Scientist: The target is a bacterial CheW-like domain-containing protein, with this sequence: MAVHEPEARQSYLVFACGSSWYAVPADSAAEVVTFPELTRVPGAPAHLLGVFAHRGEVIPVVDMGLLVGGASQSSRRAVLVRLPRGTLALTATTVAGVSPVTGALEPLGSAGVQVHLRGPAKSGPRDVAVIDPEGLFDHLSQGA

The starting nanobody, numbered sequentially along its chain, is: EVQLVESGGGLVQAGGSLRLSCVASGITIGDAALAWYRQPPGNERDWVATIGKTRALYADSVKGRFTVSRDNAKNTLYLQMNSLEPEDTATYYCWDFDDDIWGQGTLVTVSS

Predicted starting complex, target first:
């Protein structure tokens, strides 16, 4: 059962994709997987690498590097983020653990995916972008 | 001063078991974000398992065979490794994410 806490004090699963660090609320982070060969989705944006079947679900894999306008990372590992409307796989090159995050949780930008990334925030010595998973799901569902 | 010291590595036959220890000093591991990584010969370090406050997460390659735990009284993180395979041969490191501190590593060799 998820416990409601002030946003700045909620526990997060912290991971990196390349040199950028991200955090998702721990109660949304279902597991970390190594995904198999993906099925491509015709017409999908570049950051949607494809889909795979996992435990009876079809799960899209989102390349976090491409999503934020950077370079693709060669990783077969992903953090599964489970939401009422479905599960997303977010690529991860490094998995740290479940940790508190401190700082301001304001949108990092005024448009696009940056509206759903929050900060400035820290986990230990590292700057992290806190993902709003519901907002990210909405962003991706609109074809962006 | 924060230190992590791994031990318990050695030579073991395939199908065998081994328990690694990571003794911490300078921190209290009860609330720390700690992970096990391994570096196979000639390869980069790769994630094995993470233990947080409420749960542990495992890489698919070790899930069901390895268990991470901690003993707060001894300030020690453990990695119980069962059903070992030659592909598990590596130097195993514990990592304190919050302080960005690695141990020196302990070598595990699994023979066929």
């Amino acid at each position: 059962m998820a416990v409601h806490e002030p946003e700045a004090r909620q526990s997060y699963l912290v991971f990196a994709c390349g040199s950028s660090w991200y955090a998702v609320p721990a109660d949304s982070a279902a597991e970390v997987v190594t995904f198999p060969e993906l099925t491509r989705v015709p017409g999908a944006p570049a950051h949607l690498l494809g889909v795979f079947a996992h435990r009876g679900e079809v799960i899209p894999v989102v390349d976090m590097g491409l999503l934020v306008g950077g370079a693709s990372q060669s990783s077969r590992r992903a953090v599964l983020v489970r939401l009422p409307r479905g599960t997303l796989a977010l690529t991860a090159t490094t998995v740290a653990g479940v940790s508190p995050v401190t700082g301001a949780l304001e949108p990092l930008g005024s448009a696009g995916v940056q509206v759903h990334l929050r900060g400035p925030a820290k986990s230990g010595p590292r700057d992290v972008a806190v993902i709003d998973p519901e907002g990210l799901f909405d962003h991706l569902s609109q074809g962006a | 001063e924060v230190q992590l010291v791994e031990s318990g590595g050695g030579l073991v036959q395939a199908g065998g078991s081994l328990r690694l220890s990571c003794v911490a000093s300078g921190i209290t591991i009860g609330d720390a974000a700690l992970a096990w990584y391994r570096q196979p010969p000639g390869n980069e370090r790769d994630w094995v398992a993470t233990i947080g406050k409420t749960r542990a997460l495992y890489a698919d390659s070790v899930k069901g065979r390895f268990t991470v735990s901690r003993d707060n009284a001894k300030n020690t993180l453990y990695l119980q490794m069962n059903s070992l395979e030659p592909e598990d041969t590596a130097t195993y490191y514990c990592w304190d994410f919050d302080d960005d501190i690695w141990g020196q590593g302990t070598l595990v060799t699994v023979s066929s």

Colleague: Every structure and outcome here is computed rather than measured.

Scientist: What happens with the nanobody's Arg55 to Glu in CDR2, plus Phe97 to Ile in CDR3?

Colleague: The mutant ranks lower. Neither it nor the starting design can be placed reliably on the target, so contacts can't explain the drop.

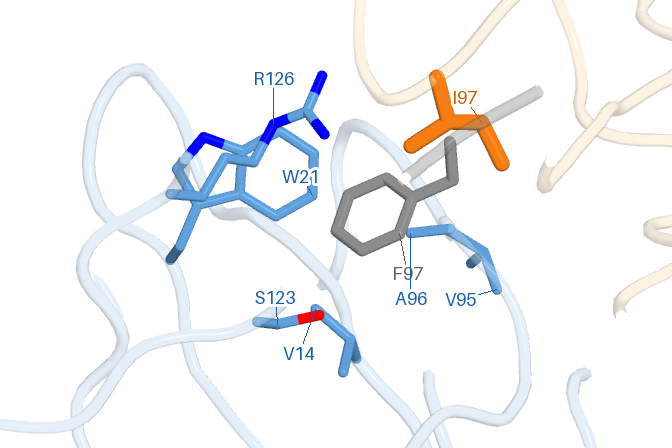
Phe97 to Ile is shown with target Trp21, Ala96 and Arg126, the old side chain in gray, the new in orange and the target's residues in blue. Only one of the repeated predictions is pictured each time, with dashes for its possible hydrogen bonds; the text follows the consensus of the predictions, so the two can differ.

Scientist: And Ala59 to Leu in CDR2, with Phe97 to Leu?

Colleague: The predicted effect is negative. Position 59 gains bulk and position 97 loses its ring, but the binding mode stays uncertain.

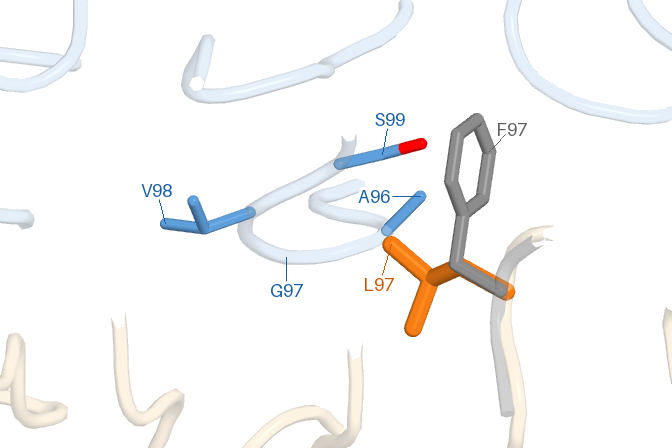
Phe97 to Leu appears with target Ala96 to Ser99, the old binder overlaid on the new pose.

Scientist: What about Phe97 to Lys and Asp98 to Tyr, both in CDR3?

Colleague: Predicted affinity decreases. The loop becomes more positive, with no trustworthy pose to show what it meets.

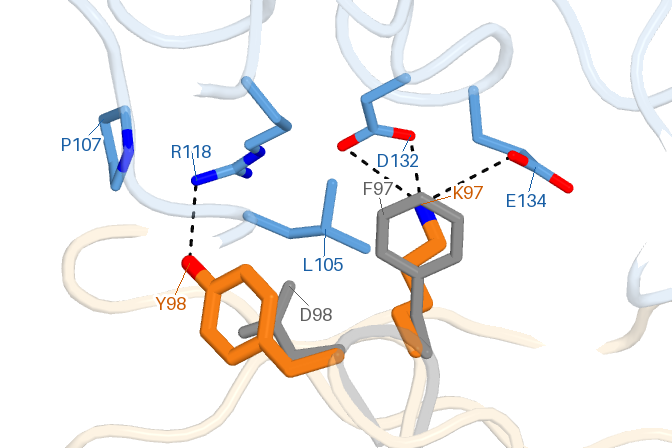
Phe97 to Lys and Asp98 to Tyr appear with target Arg118, Asp132 and Glu134, the old binder overlaid on the new pose.

Scientist: How do Arg55 to Asn and Leu57 to Thr fare in CDR2?

Colleague: That pair also ranks below the start. These smaller, neutral polar side chains leave the placement unresolved.

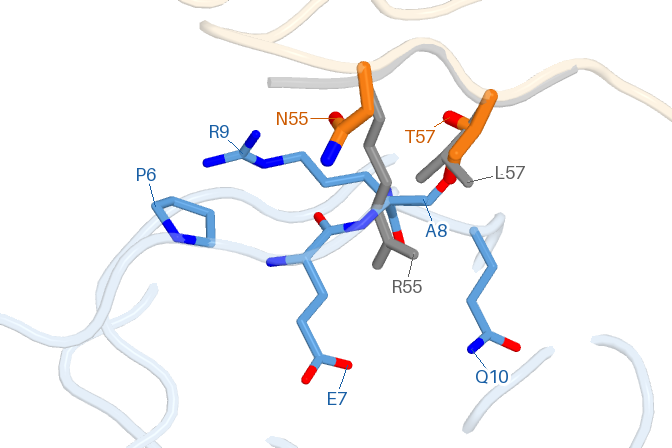
Arg55 to Asn and Leu57 to Thr appear with target Pro6 to Gln10, the old binder overlaid on the new pose.

Scientist: Suppose Gly52 to Tyr in CDR2 accompanies Phe97 to Leu.

Colleague: The predicted effect is negative, again without a dependable pose. The starting design remains the current lead.

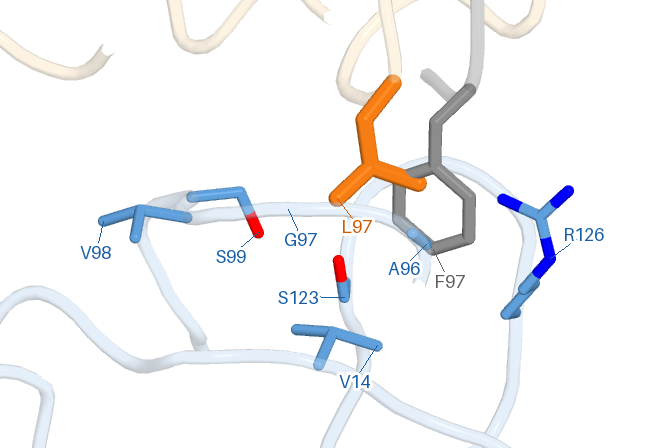
Phe97 to Leu is shown with target Val14, Ala96 and Arg126.

Scientist: What do Ala33 to Ile in CDR1 and Gly52 to Ser do?

Colleague: Predicted affinity increases, and this becomes the current lead. A pose now emerges, with Ile33 brushing target Ser11 and Val98, while Ser52 makes no consistent contact. Isoleucine adds hydrophobic surface and serine may restrain CDR2, but their contributions can't be separated.

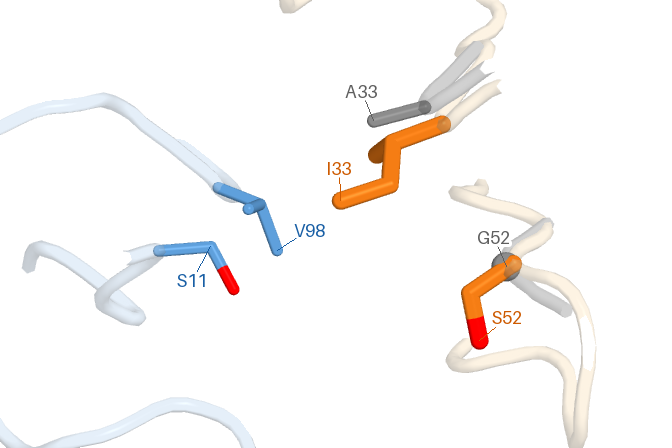
Ala33 to Ile and Gly52 to Ser appear with target Ser11 and Val98, the old binder overlaid on the new pose.

Scientist: On that lead, what about Ala32 to Gly in CDR1 and Trp95 to Phe in CDR3?

Colleague: The mutant ranks much lower. Ala32 rests against target Pro6 in the lead, and Trp95 grazes target Val98. With both side chains reduced, the nanobody has no reliable placement.

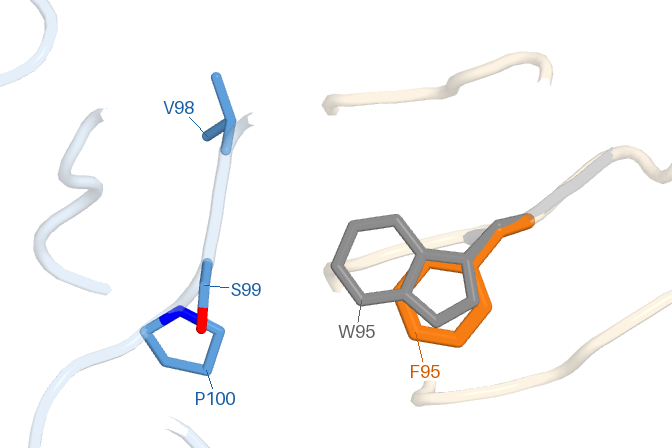
Trp95 to Phe appears with target Val98, Ser99 and Pro100, the mutant overlaid on the earlier pose.

Scientist: And Trp95 to Leu alone?

Colleague: Predicted affinity decreases sharply, and the pose again becomes uncertain. Losing a light touch on target Val98 hardly explains so much. The large indole may also support CDR3's shape, which would fit the result with phenylalanine too.

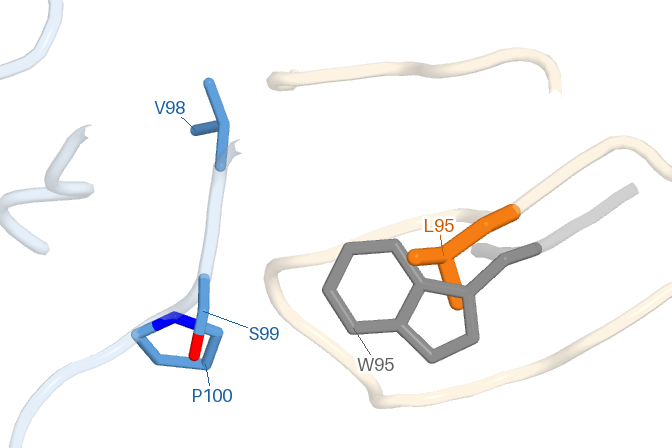
Trp95 to Leu is shown with target Val98, Ser99 and Pro100.

Scientist: What comes of Leu57 to Ile with Phe97 to Tyr?

Colleague: Predicted affinity is about the same, so neither mutation is kept. The pose shifts, though. Leu57 skims target Ala29, Ala30, Glu31 and Val98, whereas Ile57 sits against target Gly97. Phe97 lies against target Arg9, Ser11 and Val98 to Pro100, with a backbone hydrogen bond to Arg9. Tyr97 instead meets target Trp21, Ala96 and Arg126, hydrogen bonding to Ser123 and, through its backbone, to Arg126. The nanobody's Lys63 loses its salt bridge to target Glu31, so gains and losses may cancel.

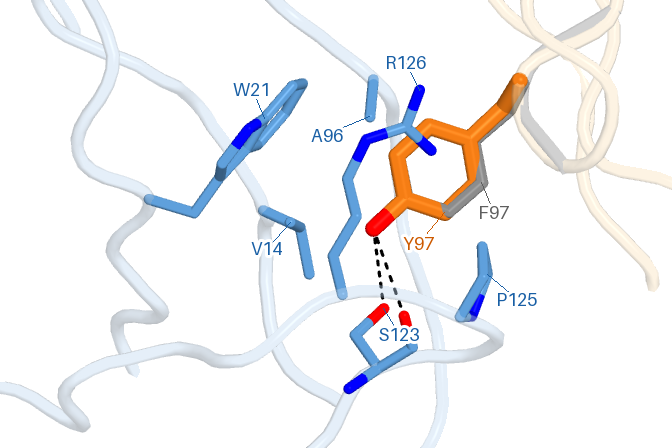
Phe97 to Tyr appears with target Trp21, Ser123 and Arg126, the old binder overlaid on the new pose.

Scientist: What if the only mutation is Ile33 to Leu?

Colleague: The predicted effect is strongly positive, making this the current lead. Where Ile33 only brushes target Ser11 and Val98, Leu33 settles onto target Ala96 and Gly97. Those tiny residues leave the strand accessible, and leucine, branching farther from its backbone, probably fits over them better. The nanobody's Phe97 now lies against target Val14, Trp21, Ala96, Ser123 and Arg126, suggesting that the whole interface has reseated.

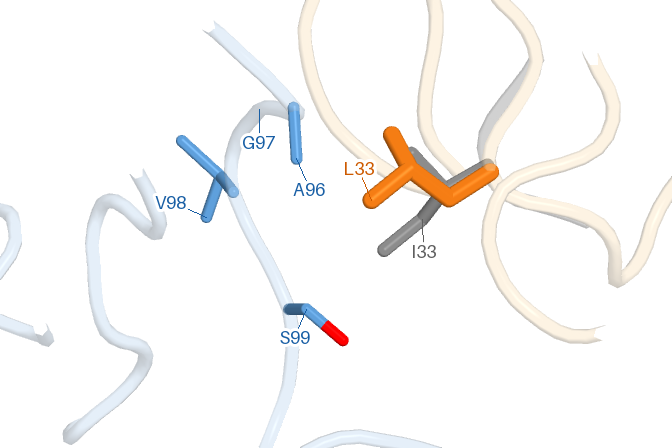
Ile33 to Leu appears with target Ala96 and Gly97, the old binder overlaid on the new pose.

Scientist: From there, how about Ala56 to Lys in CDR2, with Phe97 to Tyr?

Colleague: It ranks higher, and both mutations carry forward. Position 56 has no persistent target contact before or after. Tyr97 keeps phenylalanine's neighbors and its backbone hydrogen bond to target Arg126, and adds hydrogen bonding to target Ser123, including that residue's backbone. A hydroxyl-bearing ring suits a hydrophobic patch with a polar rim. That is a plausible explanation, though Lys56 may contribute, and tyrosine with Ile57 brought no gain on the earlier lead.

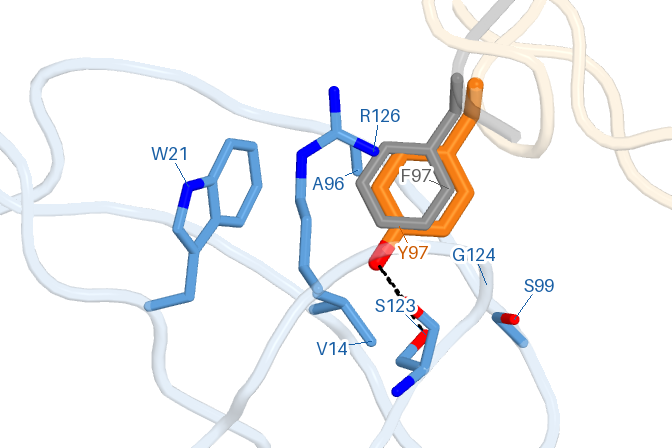
Phe97 to Tyr is shown with target Val14, Trp21, Ser123 and Arg126.

Scientist: What about Arg55 to Tyr, together with Asp100 to Leu in CDR3?

Colleague: Predicted affinity decreases steeply. In the lead, Arg55 lies along target Val98 and hydrogen bonds to the backbone of target Ala26 and Ala29, while Asp100 forms a salt bridge with target Arg126. The mutant adopts another pose, with Tyr55 against target Thr94 and Val95, hydrogen bonded to the latter's backbone, and Leu100 against target Glu31. These apparently can't replace the charged anchors, though either loss could dominate.

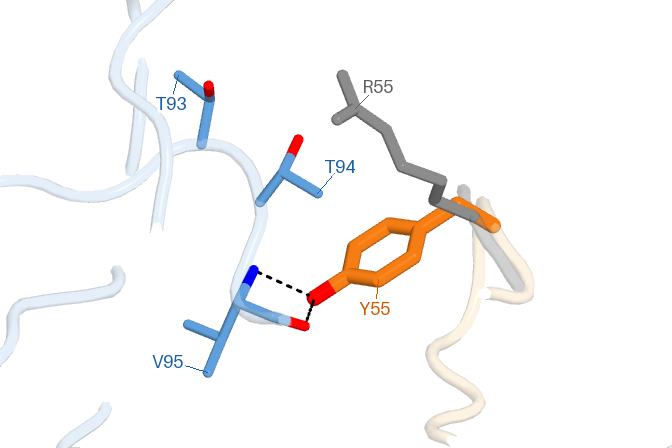
Arg55 to Tyr appears with target Thr93, Thr94 and Val95, the old binder overlaid on the new pose.

Scientist: And Ser52 to Val with Tyr97 to Trp?

Colleague: This one ranks far below the current lead, and its placement is unclear. In the lead, Ser52 nestles against target Val98 and Tyr97 bonds to target Ser123. Valine may crowd the first spot, or tryptophan, larger and lacking the hydroxyl, may fit the second poorly.

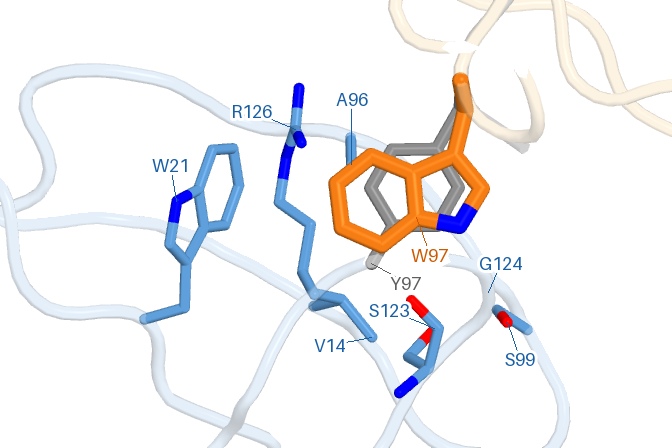
Tyr97 to Trp is shown with target Trp21, Ser123 and Arg126.

Scientist: How does Leu33 to Tyr fare with Ser52 to Arg?

Colleague: The predicted effect is strongly negative, and no convincing pose remains. Leu33 and Ser52 together cover target Ala96 to Val98. Both replacements are larger and might hold the nanobody off that strand, but neither is tested alone.

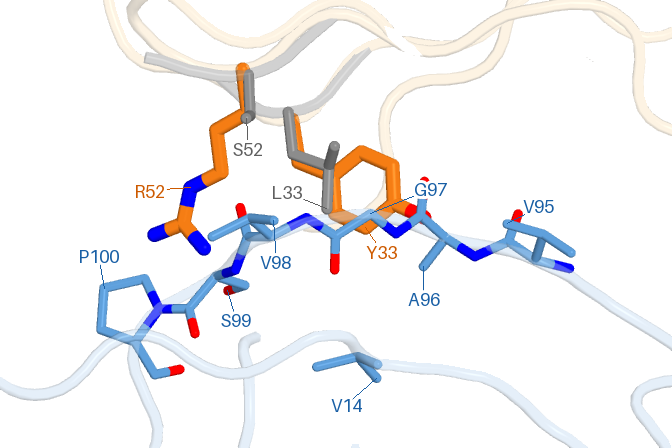
Leu33 to Tyr and Ser52 to Arg appear with target Ala96, Gly97 and Val98, the mutant overlaid on the earlier pose.

Scientist: What happens with Thr54 to Phe in CDR2 and Tyr97 to His?

Colleague: Predicted affinity decreases substantially. Thr54 only grazes target Val98, while Phe54 spreads over target Ser11 and Val98 to Pro100. The nanobody's Ser52 trades its packing against target Val98 for a hydrogen bond to that residue's backbone. His97 stays beside target Ala96, Ser123 and Arg126, but loses Val14, Trp21 and tyrosine's hydrogen bonds. The smaller, more polar ring may leave that patch underfilled, although Phe54 could also be responsible.

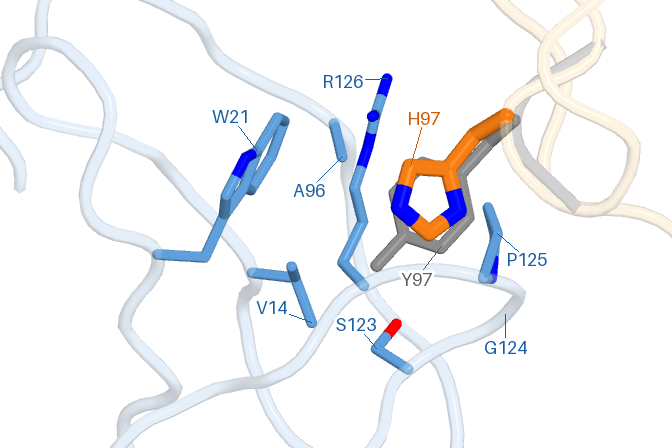
Tyr97 to His is shown with target Val14, Trp21, Ser123 and Arg126.

Scientist: And Tyr97 to Phe with Asp98 to Arg?

Colleague: The mutant ranks much lower and has no settled pose. Phenylalanine lacks the hydroxyl for target Ser123, yet it occupied this site in an earlier lead, so suspicion also falls on Arg98. Asp98 lightly touches target Gly124 and Pro125, and a positive charge there could repel nearby target Arg126.

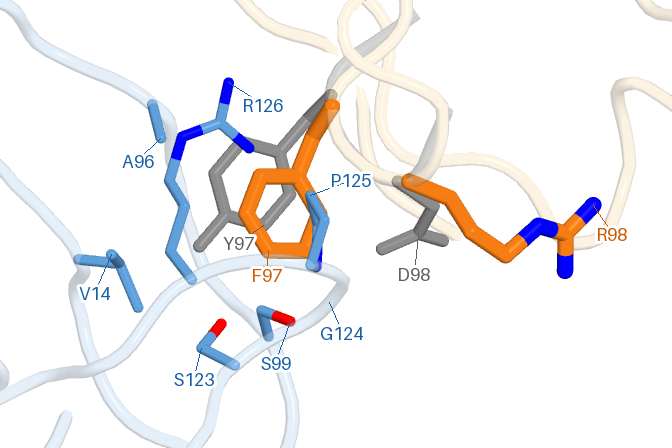
Tyr97 to Phe and Asp98 to Arg appear with target Ser123 to Arg126, the mutant overlaid on the earlier pose.

Scientist: What does Tyr97 to Lys do by itself?

Colleague: There is a large decrease in predicted affinity, and the pose can no longer be trusted. This isolates position 97. Lysine offers no ring for target Val14 and Trp21 and would bring a like charge toward target Arg126, both likely costs.

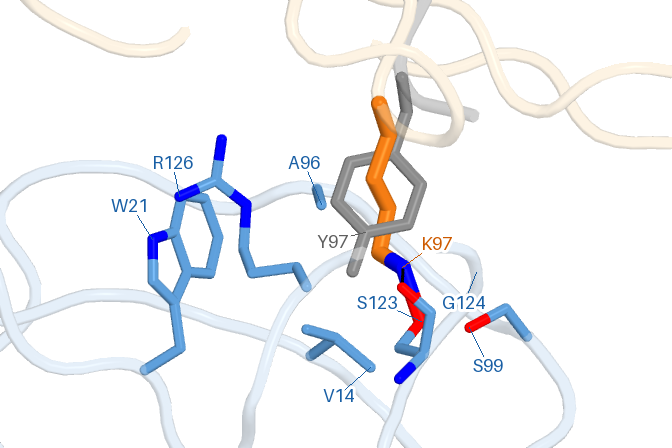
Tyr97 to Lys is shown with target Val14, Trp21 and Arg126.

Scientist: What about Ala32 to Asp, with Lys53 to Gly in CDR2?

Colleague: The predicted effect is essentially neutral, so the current lead stays. Neither position contacts the target consistently before or after, which may explain the tolerance. Elsewhere, Ser52 swaps packing for a hydrogen bond to the backbone of target Val98, Arg55 loses its bond to target Ala29, and Tyr97 exchanges contact with target Val14 for Pro125.

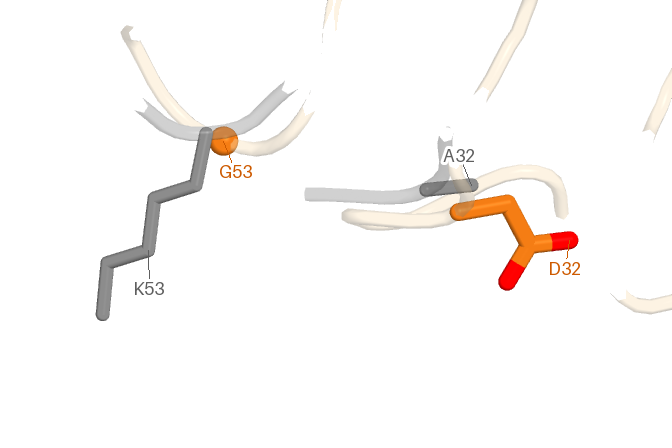
Ala32 to Asp and Lys53 to Gly are shown, with no target residue near enough to draw.

Scientist: Which design is best overall?

Colleague: The one carrying Ala33 to Leu, Gly52 to Ser, Ala56 to Lys and Phe97 to Tyr. It ranks far above the start, with a confidently predicted interface. Its sequence is: EVQLVESGGGLVQAGGSLRLSCVASGITIGDALLAWYRQPPGNERDWVATISKTRKLYADSVKGRFTVSRDNAKNTLYLQMNSLEPEDTATYYCWDYDDDIWGQGTLVTVSS

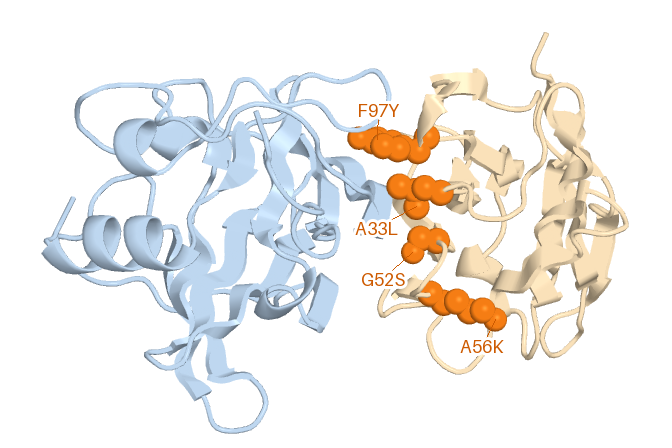
The whole final complex is shown with the target pale blue, the binder pale orange and side chains that differ from the start as orange spheres.

Scientist: So what does this target want from a binder?

Colleague: The predictions favor close coverage of the target strand from Thr94 to Val98. On the nanobody, that means leucine at 33 over target Ala96 and Gly97, a small serine at 52 against target Val98, and tryptophan at 95 against target Trp21, Thr94 and Ala96. They favor tyrosine at 97, its ring against target Val14 and Trp21 and its hydroxyl available to target Ser123. Arg55 reaches the backbone of target Ala26 and Ala29, and Asp100 pairs with target Arg126.

The framework contributes too, though these residues aren't varied. Tyr37, Thr50 and Asp60 hydrogen bond to the backbone of target Val95, Ala96 and Thr34, respectively. Trp47 rests against target Val32, Arg77 and Val95, and Asp46 forms a salt bridge with that arginine.

Nanobody positions 32 and 53 appear tolerant in this pose. The predictions argue against shrinking Trp95 or putting lysine at 97. Less certainly, because the mutations come in pairs, they disfavor extra bulk at 33 and 52, tryptophan or histidine at 97, a positive charge at 98, and giving up Arg55 and Asp100.